# Fitting a nanobody to a MerR family regulator

How does a protein grip a surface where charged groups sit right beside greasy ones? Polar atoms that lose their water need new partners, while nonpolar side chains need cover. That is the problem posed by this site on a MerR family transcriptional regulator from Bacillaceae, where helices flank a short loop bearing an aspartate.

The target sequence is: MYRIGEFASMTELSKETLRYYADIKLLEPIYVNPTNQYRYYDNNSFLTARLLFYLRKFDFSIQEMLEVINKRSLADLEDILQEKKSRLML

The starting nanobody is: QVQLVESGGGLVQAGGSLRLSCTASGRTFSIKSVAWFRQAPGKERDRVSAISRRDDFTWYHDSVKGRFTISRDNAKNTVYLQMNSLKPEDTAVYYCAAGLRSAAVLESEFDYWGQGTQVTVSS

The two are predicted to dock like this:
């Protein structure tokens, strides 16, 4: 497991961005120590953060990123990407 | 080129209300997100609330949740911050910032800034 500082370094996201992502349920820590409130992430968290990094790079909105994270199938993801492509072409 | 102008600041007693406005002009169609920041004397500038232009996503810092409401009127190119139940610790210069990127978070990721409007809450 990784603490938020180490995870921020690994993902090239600021700690402020990671706290924001947790607040809006875009990427939550897998564990928060109830005594000291330290936040921990794992390798699945890293894969999610990498995905979000690219979605943000391609100008996905917070709502669009939430839809991608909550997708159920490849078809859903393809629909989201096609919709995004169409809006960028306008 | 986008210009932002804040208005609605002033002096108010604790428990009172103010409504800030941020009006955009110029190439306003390029704006994808708007945020309010505030800076108290001797403190860093903090993000208070944010709103997406294309959908209804809004965000609030924990210190203002339930008291502040962000909204927009796209026809007027204006974003509002309704501030209720004001506390002395809300005293700050409030800045409107606009981003050309949809998911801007950090202060450095906002491309255009207003001049700021002073909000002073007396006890």
């Amino acid at each position: 497991m990784y603490r938020i500082g180490e995870f921020a370094s690994m993902t090239e996201l600021s700690k402020e961005t990671l706290r924001y992502y947790a607040d809006i349920k875009l990427l939550e820590p897998i564990y928060v120590n109830p005594t000291n409130q330290y936040r921990y992430y794992d390798n699945n968290s890293f894969l999610t953060a990498r995905l979000l990094f690219y979605l943000r790079k391609f100008d996905f909105s917070i709502q669009e990123m939430l839809e991608v994270i909550n997708k159920r199938s490849l078809a859903d993801l393809e629909d989201i990407l096609q919709e995004k492509k169409s809006r960028l072409m306008l | 080129q986008v210009q932002l102008v804040e208005s609605g600041g002033g002096l108010v007693q604790a428990g009172g209300s103010l409504r800030l406005s941020c009006t955009a002009s110029g190439r306003t169609f390029s704006i994808k997100s708007v945020a309010w920041f505030r800076q108290a004397p001797g403190k860093e500038r903090d993000r208070v609330s944010a709103i997406s232009r294309r959908d209804d996503f809004t965000w609030y810092h924990d210190s203002v949740k339930g008291r502040f409401t962000i909204s927009r009127d796209n026809a007027k190119n204006t974003v509002y911050l309704q501030m209720n139940s004001l506390k002395p610790e809300d005293t700050a210069v409030y800045y409107c910032a606009a981003g050309l990127r949809s998911a801007a978070v950090l202060e450095s990721e906002f491309d255009y800034w207003g001049q700021g409007t002073q909000v002073t809450v007396s006890s």

Residues are numbered sequentially along each chain, without an antibody numbering scheme. All structures and binding effects here are model predictions, and experiments might show otherwise. Each mutant is compared with the parent, meaning the best design so far.

## Ser102→Thr

The binder's Ser102, in CDR3, hydrogen-bonds to target Asp59 through both backbone and side chain, and rests against target Ser61. Is there room for threonine's extra methyl group?

Predicted binding is greatly reduced. The mutant has no reliable docked arrangement, so its contacts cannot be read. Branching so near the backbone may crowd the target loop.

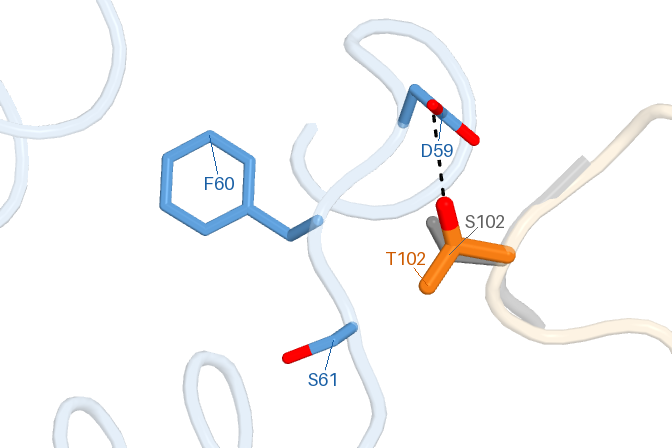
Ser102→Thr beside target Asp59, Phe60 and Ser61, with the old side chain gray, the new one orange and target residues blue. In every panel, a dashed line is a polar contact in that particular model; a bond that most other predictions lack is treated as absent in the text.

## Leu106→Tyr

Further along CDR3, Leu106 lies against target Ser14 and Glu16. What happens when tyrosine takes its place?

The calculation strongly disfavors it and finds no convincing placement for the nanobody. A long, rigid ring may not fit where leucine does.

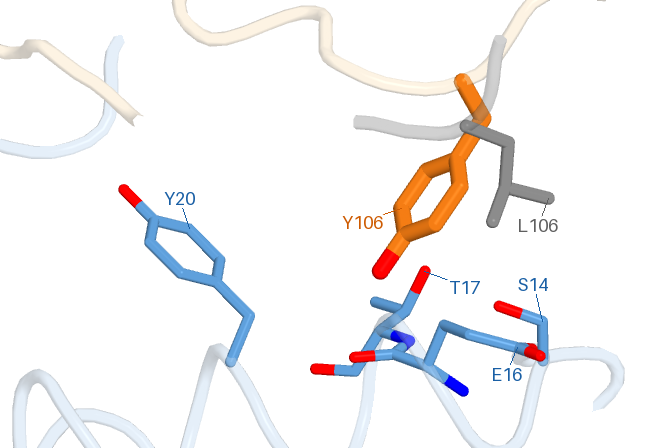
Leu106→Tyr near target Ser14, Glu16, Thr17 and Tyr20.

## Arg101→Trp

The binder's Arg101, also in CDR3, only grazes target Arg56 and Asp59. Would a broad aromatic ring do more?

Predicted binding is essentially unchanged, and the parent stays. Tryptophan leans on Asp59, perhaps gaining no more than the arginine offered.

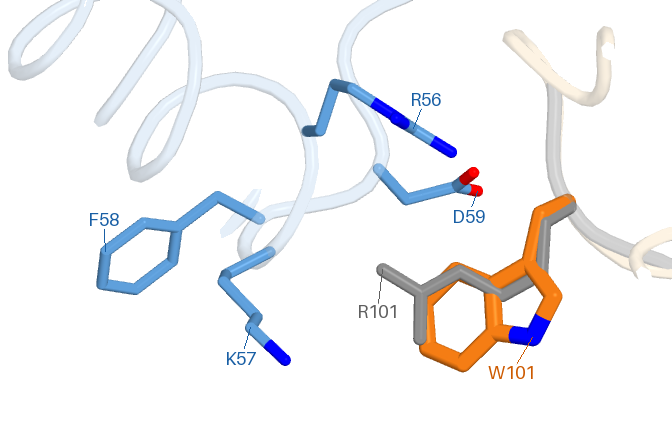
Arg101→Trp with target Arg56, Lys57, Phe58 and Asp59.

## Arg54→Asp

In CDR2, Arg54 forms a salt bridge with target Glu64 but also sits near the positive target residues Lys84 and Arg87. How does reversing its charge play out?

The calculation has no clear preference, so arginine remains. Aspartate makes no lasting target contact. Losing an attraction and relieving repulsion may roughly cancel.

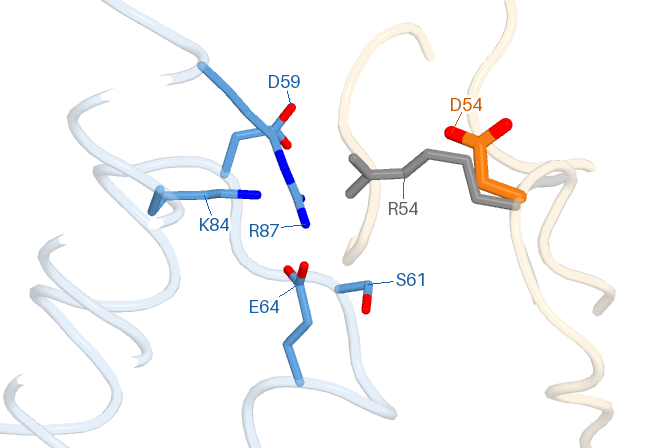
Arg54→Asp with target Asp59, Ser61, Glu64, Lys84 and Arg87.

## Ser102→Asn

The binder's Ser102 still holds target Asp59 and touches Ser61. How does a longer side chain ending in an amide fare?

Predicted binding is improved, and this mutant becomes the parent. Asparagine keeps both kinds of hydrogen bond to Asp59, adds one to that residue's backbone and packs against it. The amide's reach probably explains the gain, even though binder Ala103 loses its backbone hydrogen bond to target Arg56 in this model.

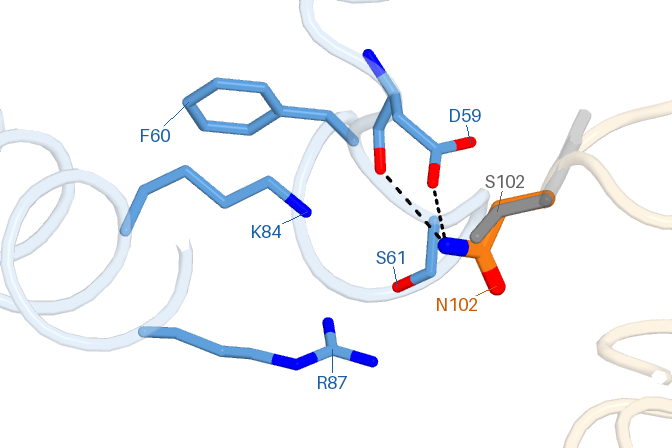
Ser102→Asn with target Asp59, Phe60, Ser61, Lys84 and Arg87.

## Arg54→Thr

In the new parent, the binder's Arg54 has no steady partner on the target. Does a small, neutral threonine make a difference?

Predicted binding holds level, and the mutation is not kept. Threonine just brushes target Ser61, apparently too lightly to matter.

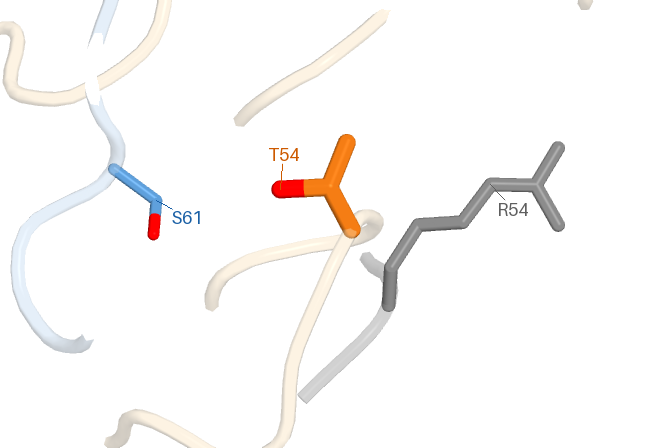
Arg54→Thr near target Ser61.

## Phe110→Tyr

Phe110 belongs to CDR3 but makes no sustained contact with the target. Does adding a hydroxyl to its ring matter?

The calculation favors this mutant, and Tyr110 joins Asn102 in the parent. Tyrosine does not engage the target either, so contacts leave the gain unexplained. An effect on the shape of CDR3 is one possibility.

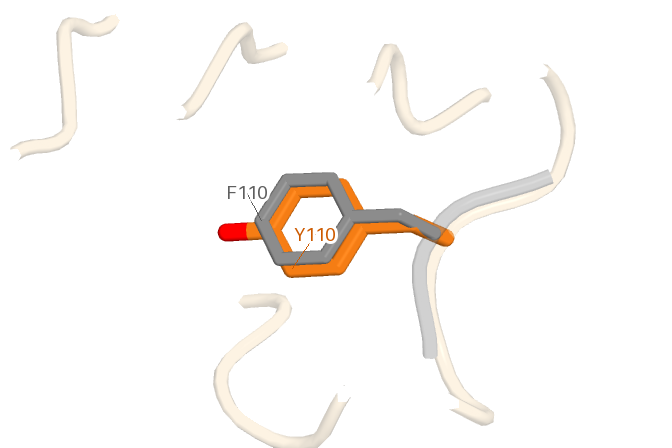
Phe110→Tyr, with no target residue close enough to draw.

## Phe29→Ser

The binder's Phe29, in CDR1, also stands clear of the target. What follows from trading its ring for a small polar group?

Predicted binding barely moves, so phenylalanine stays. Serine likewise has no steady contact. Binder Arg54, near target Arg87 in the current parent, moves away from it without evident benefit.

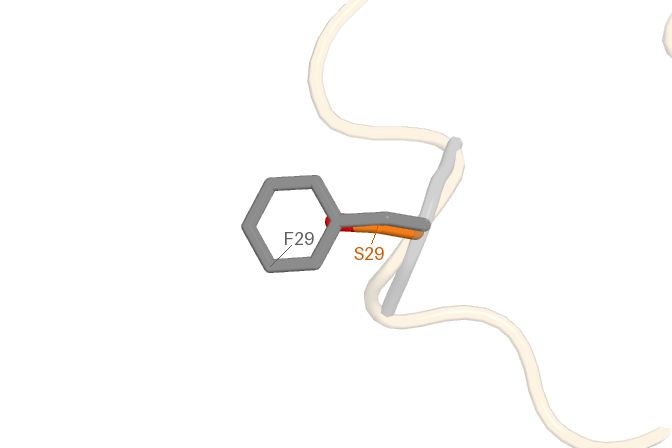
Phe29→Ser, with no target residue within drawing range.

## Val105→Thr

Val105 in CDR3 packs against target Tyr20. Threonine has almost the same shape, with a hydroxyl replacing one methyl. How do they compare?

Threonine is heavily disfavored by the calculation. Yet it still touches Tyr20 and even adds a hydrogen bond to target Arg56. That bond may not repay the cost of stripping water from a hydroxyl in a spot suited to hydrocarbon.

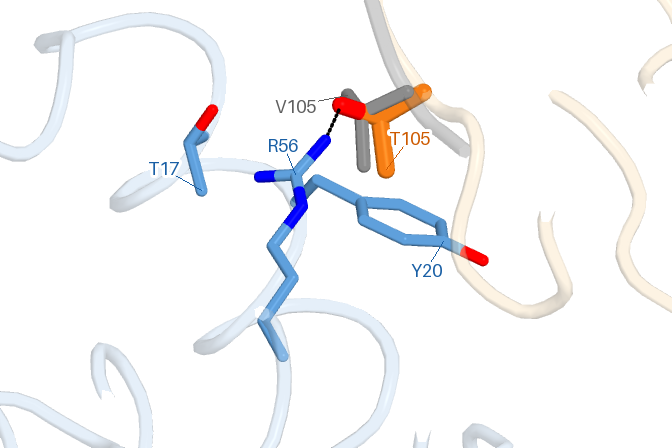
Val105→Thr among target Thr17, Tyr20 and Arg56.

## Phe57→Gly

The ring of CDR2's Phe57 nestles against target Ile24, Ile62 and Gln63. What does removing the side chain do?

Predicted binding falls sharply, and no dependable complex emerges. The ring probably anchors the nanobody on the two isoleucines, though glycine could also loosen CDR2.

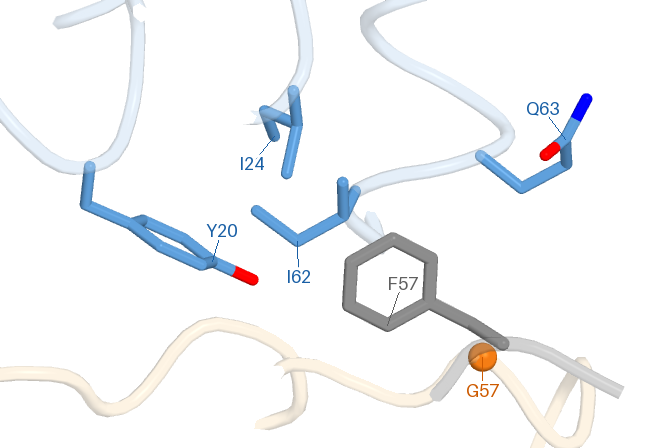
Phe57→Gly with target Tyr20, Ile24, Ile62 and Gln63.

## Val105→Ile

Return to the binder's Val105, resting on target Tyr20. What about a slightly larger side chain that stays nonpolar?

Predicted binding is about the same, and valine is retained. Isoleucine touches both Tyr20 and target Arg56, while binder Leu106 loses contact with target Ser14. Taken with the threonine result, this suggests that nonpolar character matters more here than exact size.

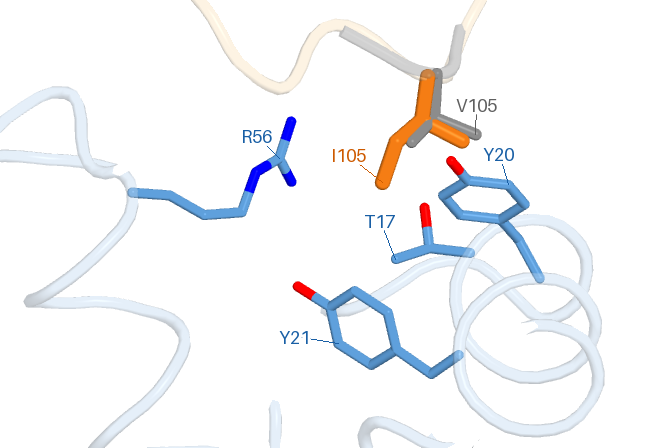
Val105→Ile with target Thr17, Tyr20, Tyr21 and Arg56.

## Asn102→Asp

In the current parent, the binder's Asn102 hydrogen-bonds to target Asp59 and packs along Asp59, Phe60 and Ser61. Can aspartate, alike in shape, stand in?

The calculation disfavors it by a wide margin. Asp102 abandons Asp59, making a backbone hydrogen bond to target Arg56 and touching Ser61 and Ile62. Binder Arg54 now pairs with Asp59, and binder Lys65 loses its salt bridge to target Asp23. Replacing a hydrogen-bond donor with a negative charge likely repels Asp59 and shifts the interface.

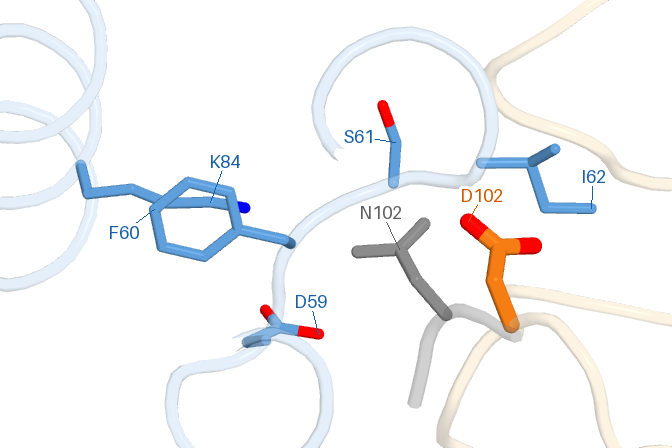
Asn102→Asp with target Asp59, Phe60, Ser61, Ile62 and Lys84.

## Asn102→Pro

The binder's Asn102 uses its backbone as well as its amide to hold target Asp59. How does proline, which stiffens a loop, behave here?

Predicted binding is reduced, though less severely than with aspartate. Proline packs against target Asp59 and Ser61 but makes no hydrogen bonds, and Asp59's salt bridge passes from binder Lys32 to Arg101. Proline has neither a backbone NH nor a side-chain donor, which probably accounts for the loss.

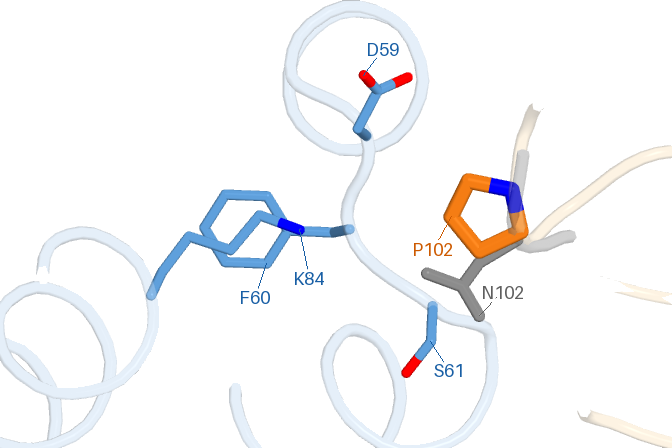
Asn102→Pro with target Asp59, Phe60, Ser61 and Lys84.

## Arg54→Ser

The only notable target neighbor of the binder's Arg54 is now the similarly charged Arg87. What does serine change?

Predicted binding is effectively unchanged, leaving the parent in place. Serine finds no steady partner. With aspartate and threonine also neutral, this position seems to contribute little.

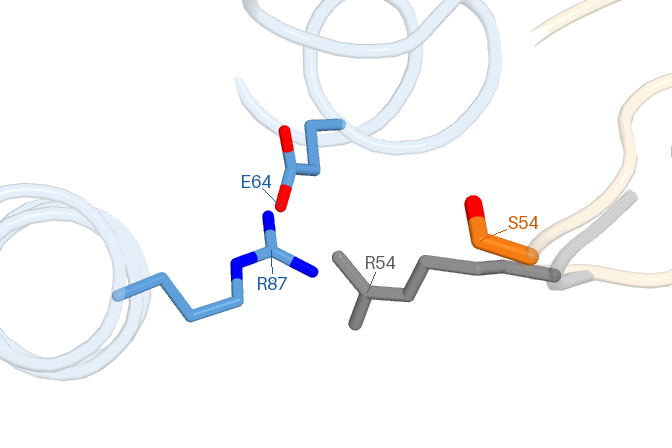
Arg54→Ser with target Glu64 and Arg87.

## Ser33→Asp

Ser33 in CDR1 makes no steady target contact, although its neighbor Lys32 pairs with target Asp59. What does a negative charge do here?

This mutant is favored by the calculation, and Asp33 is carried forward. It has no steady target contact itself, but binder Val105 gains packing against target Thr17. The effect may be indirect, through the positioning of CDR3, though the contacts do not establish this.

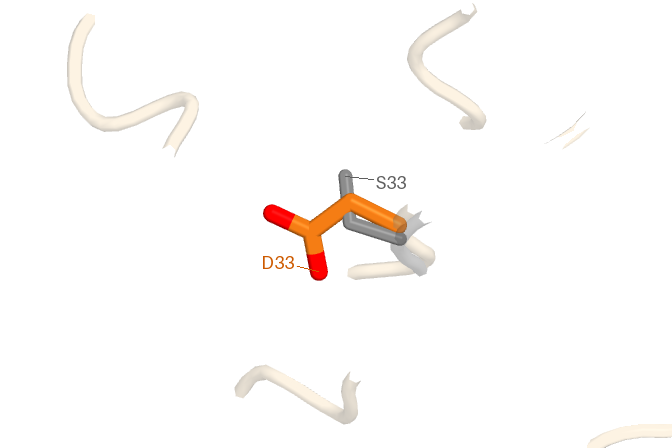
Ser33→Asp, with no target residue near enough to show.

## Glu107→Ala

Glu107 in CDR3 has no lasting target partner. Does it matter if alanine removes its charge?

The calculation rates the two about equally, so glutamate stays. Alanine makes no steady contact either, suggesting that the interface does not depend on this side chain.

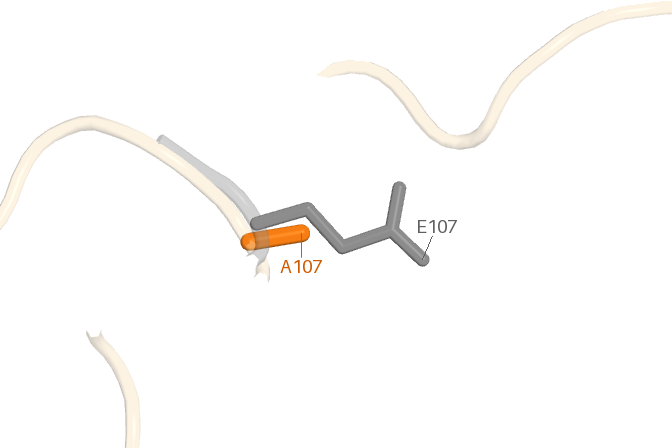
Glu107→Ala, with no target residue close enough to draw.

## What this target asks of a binder

The best design combines Ser33→Asp/Ser102→Asn/Phe110→Tyr. Its predicted binding is greatly improved over the start, and the modelled interface carries moderate confidence.

Its sequence is: QVQLVESGGGLVQAGGSLRLSCTASGRTFSIKDVAWFRQAPGKERDRVSAISRRDDFTWYHDSVKGRFTISRDNAKNTVYLQMNSLKPEDTAVYYCAAGLRNAAVLESEYDYWGQGTQVTVSS

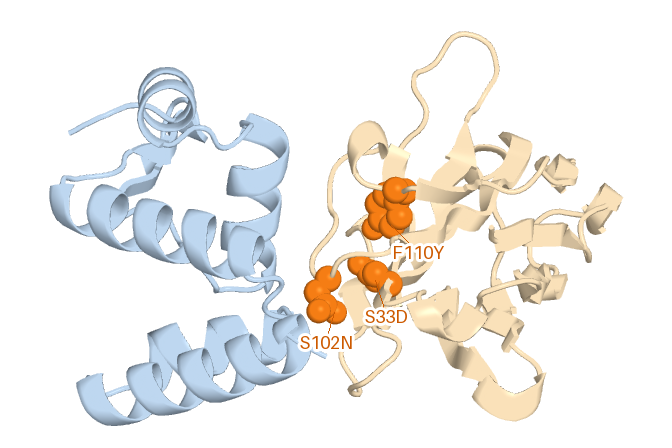
The final complex, with the target pale blue, the binder pale orange and the side chains that differ from the start as orange spheres.

The predictions favor neutral hydrogen-bond donors facing target Asp59. Binder Asn102 serves best among the residues tried, with Lys32 supplying a salt bridge alongside. They also favor nonpolar cover: binder Phe57 over target Ile24 and Ile62, valine or isoleucine at 105 against target Tyr20, and Leu106 beside target Ser14 and Glu16.

Other modelled contacts persist but were not tested by mutation. Binder Trp59 covers target Tyr20 and Ile24, binder Asp55 hydrogen-bonds to target Ser61, and binder Lys65 and Glu109 pair with target Asp23 and Arg56, respectively. Binder Asp33 and Tyr110 are favored without steady target contacts, while positions 29, 54, 101 and 107 tolerate the substitutions tried.

The predictions argue against threonine, aspartate or proline at binder position 102, a hydroxyl at 105, tyrosine at 106 and loss of the ring at 57. At this site they favor matching each side chain's chemistry to its surroundings, since an added hydrogen bond alone need not improve a design.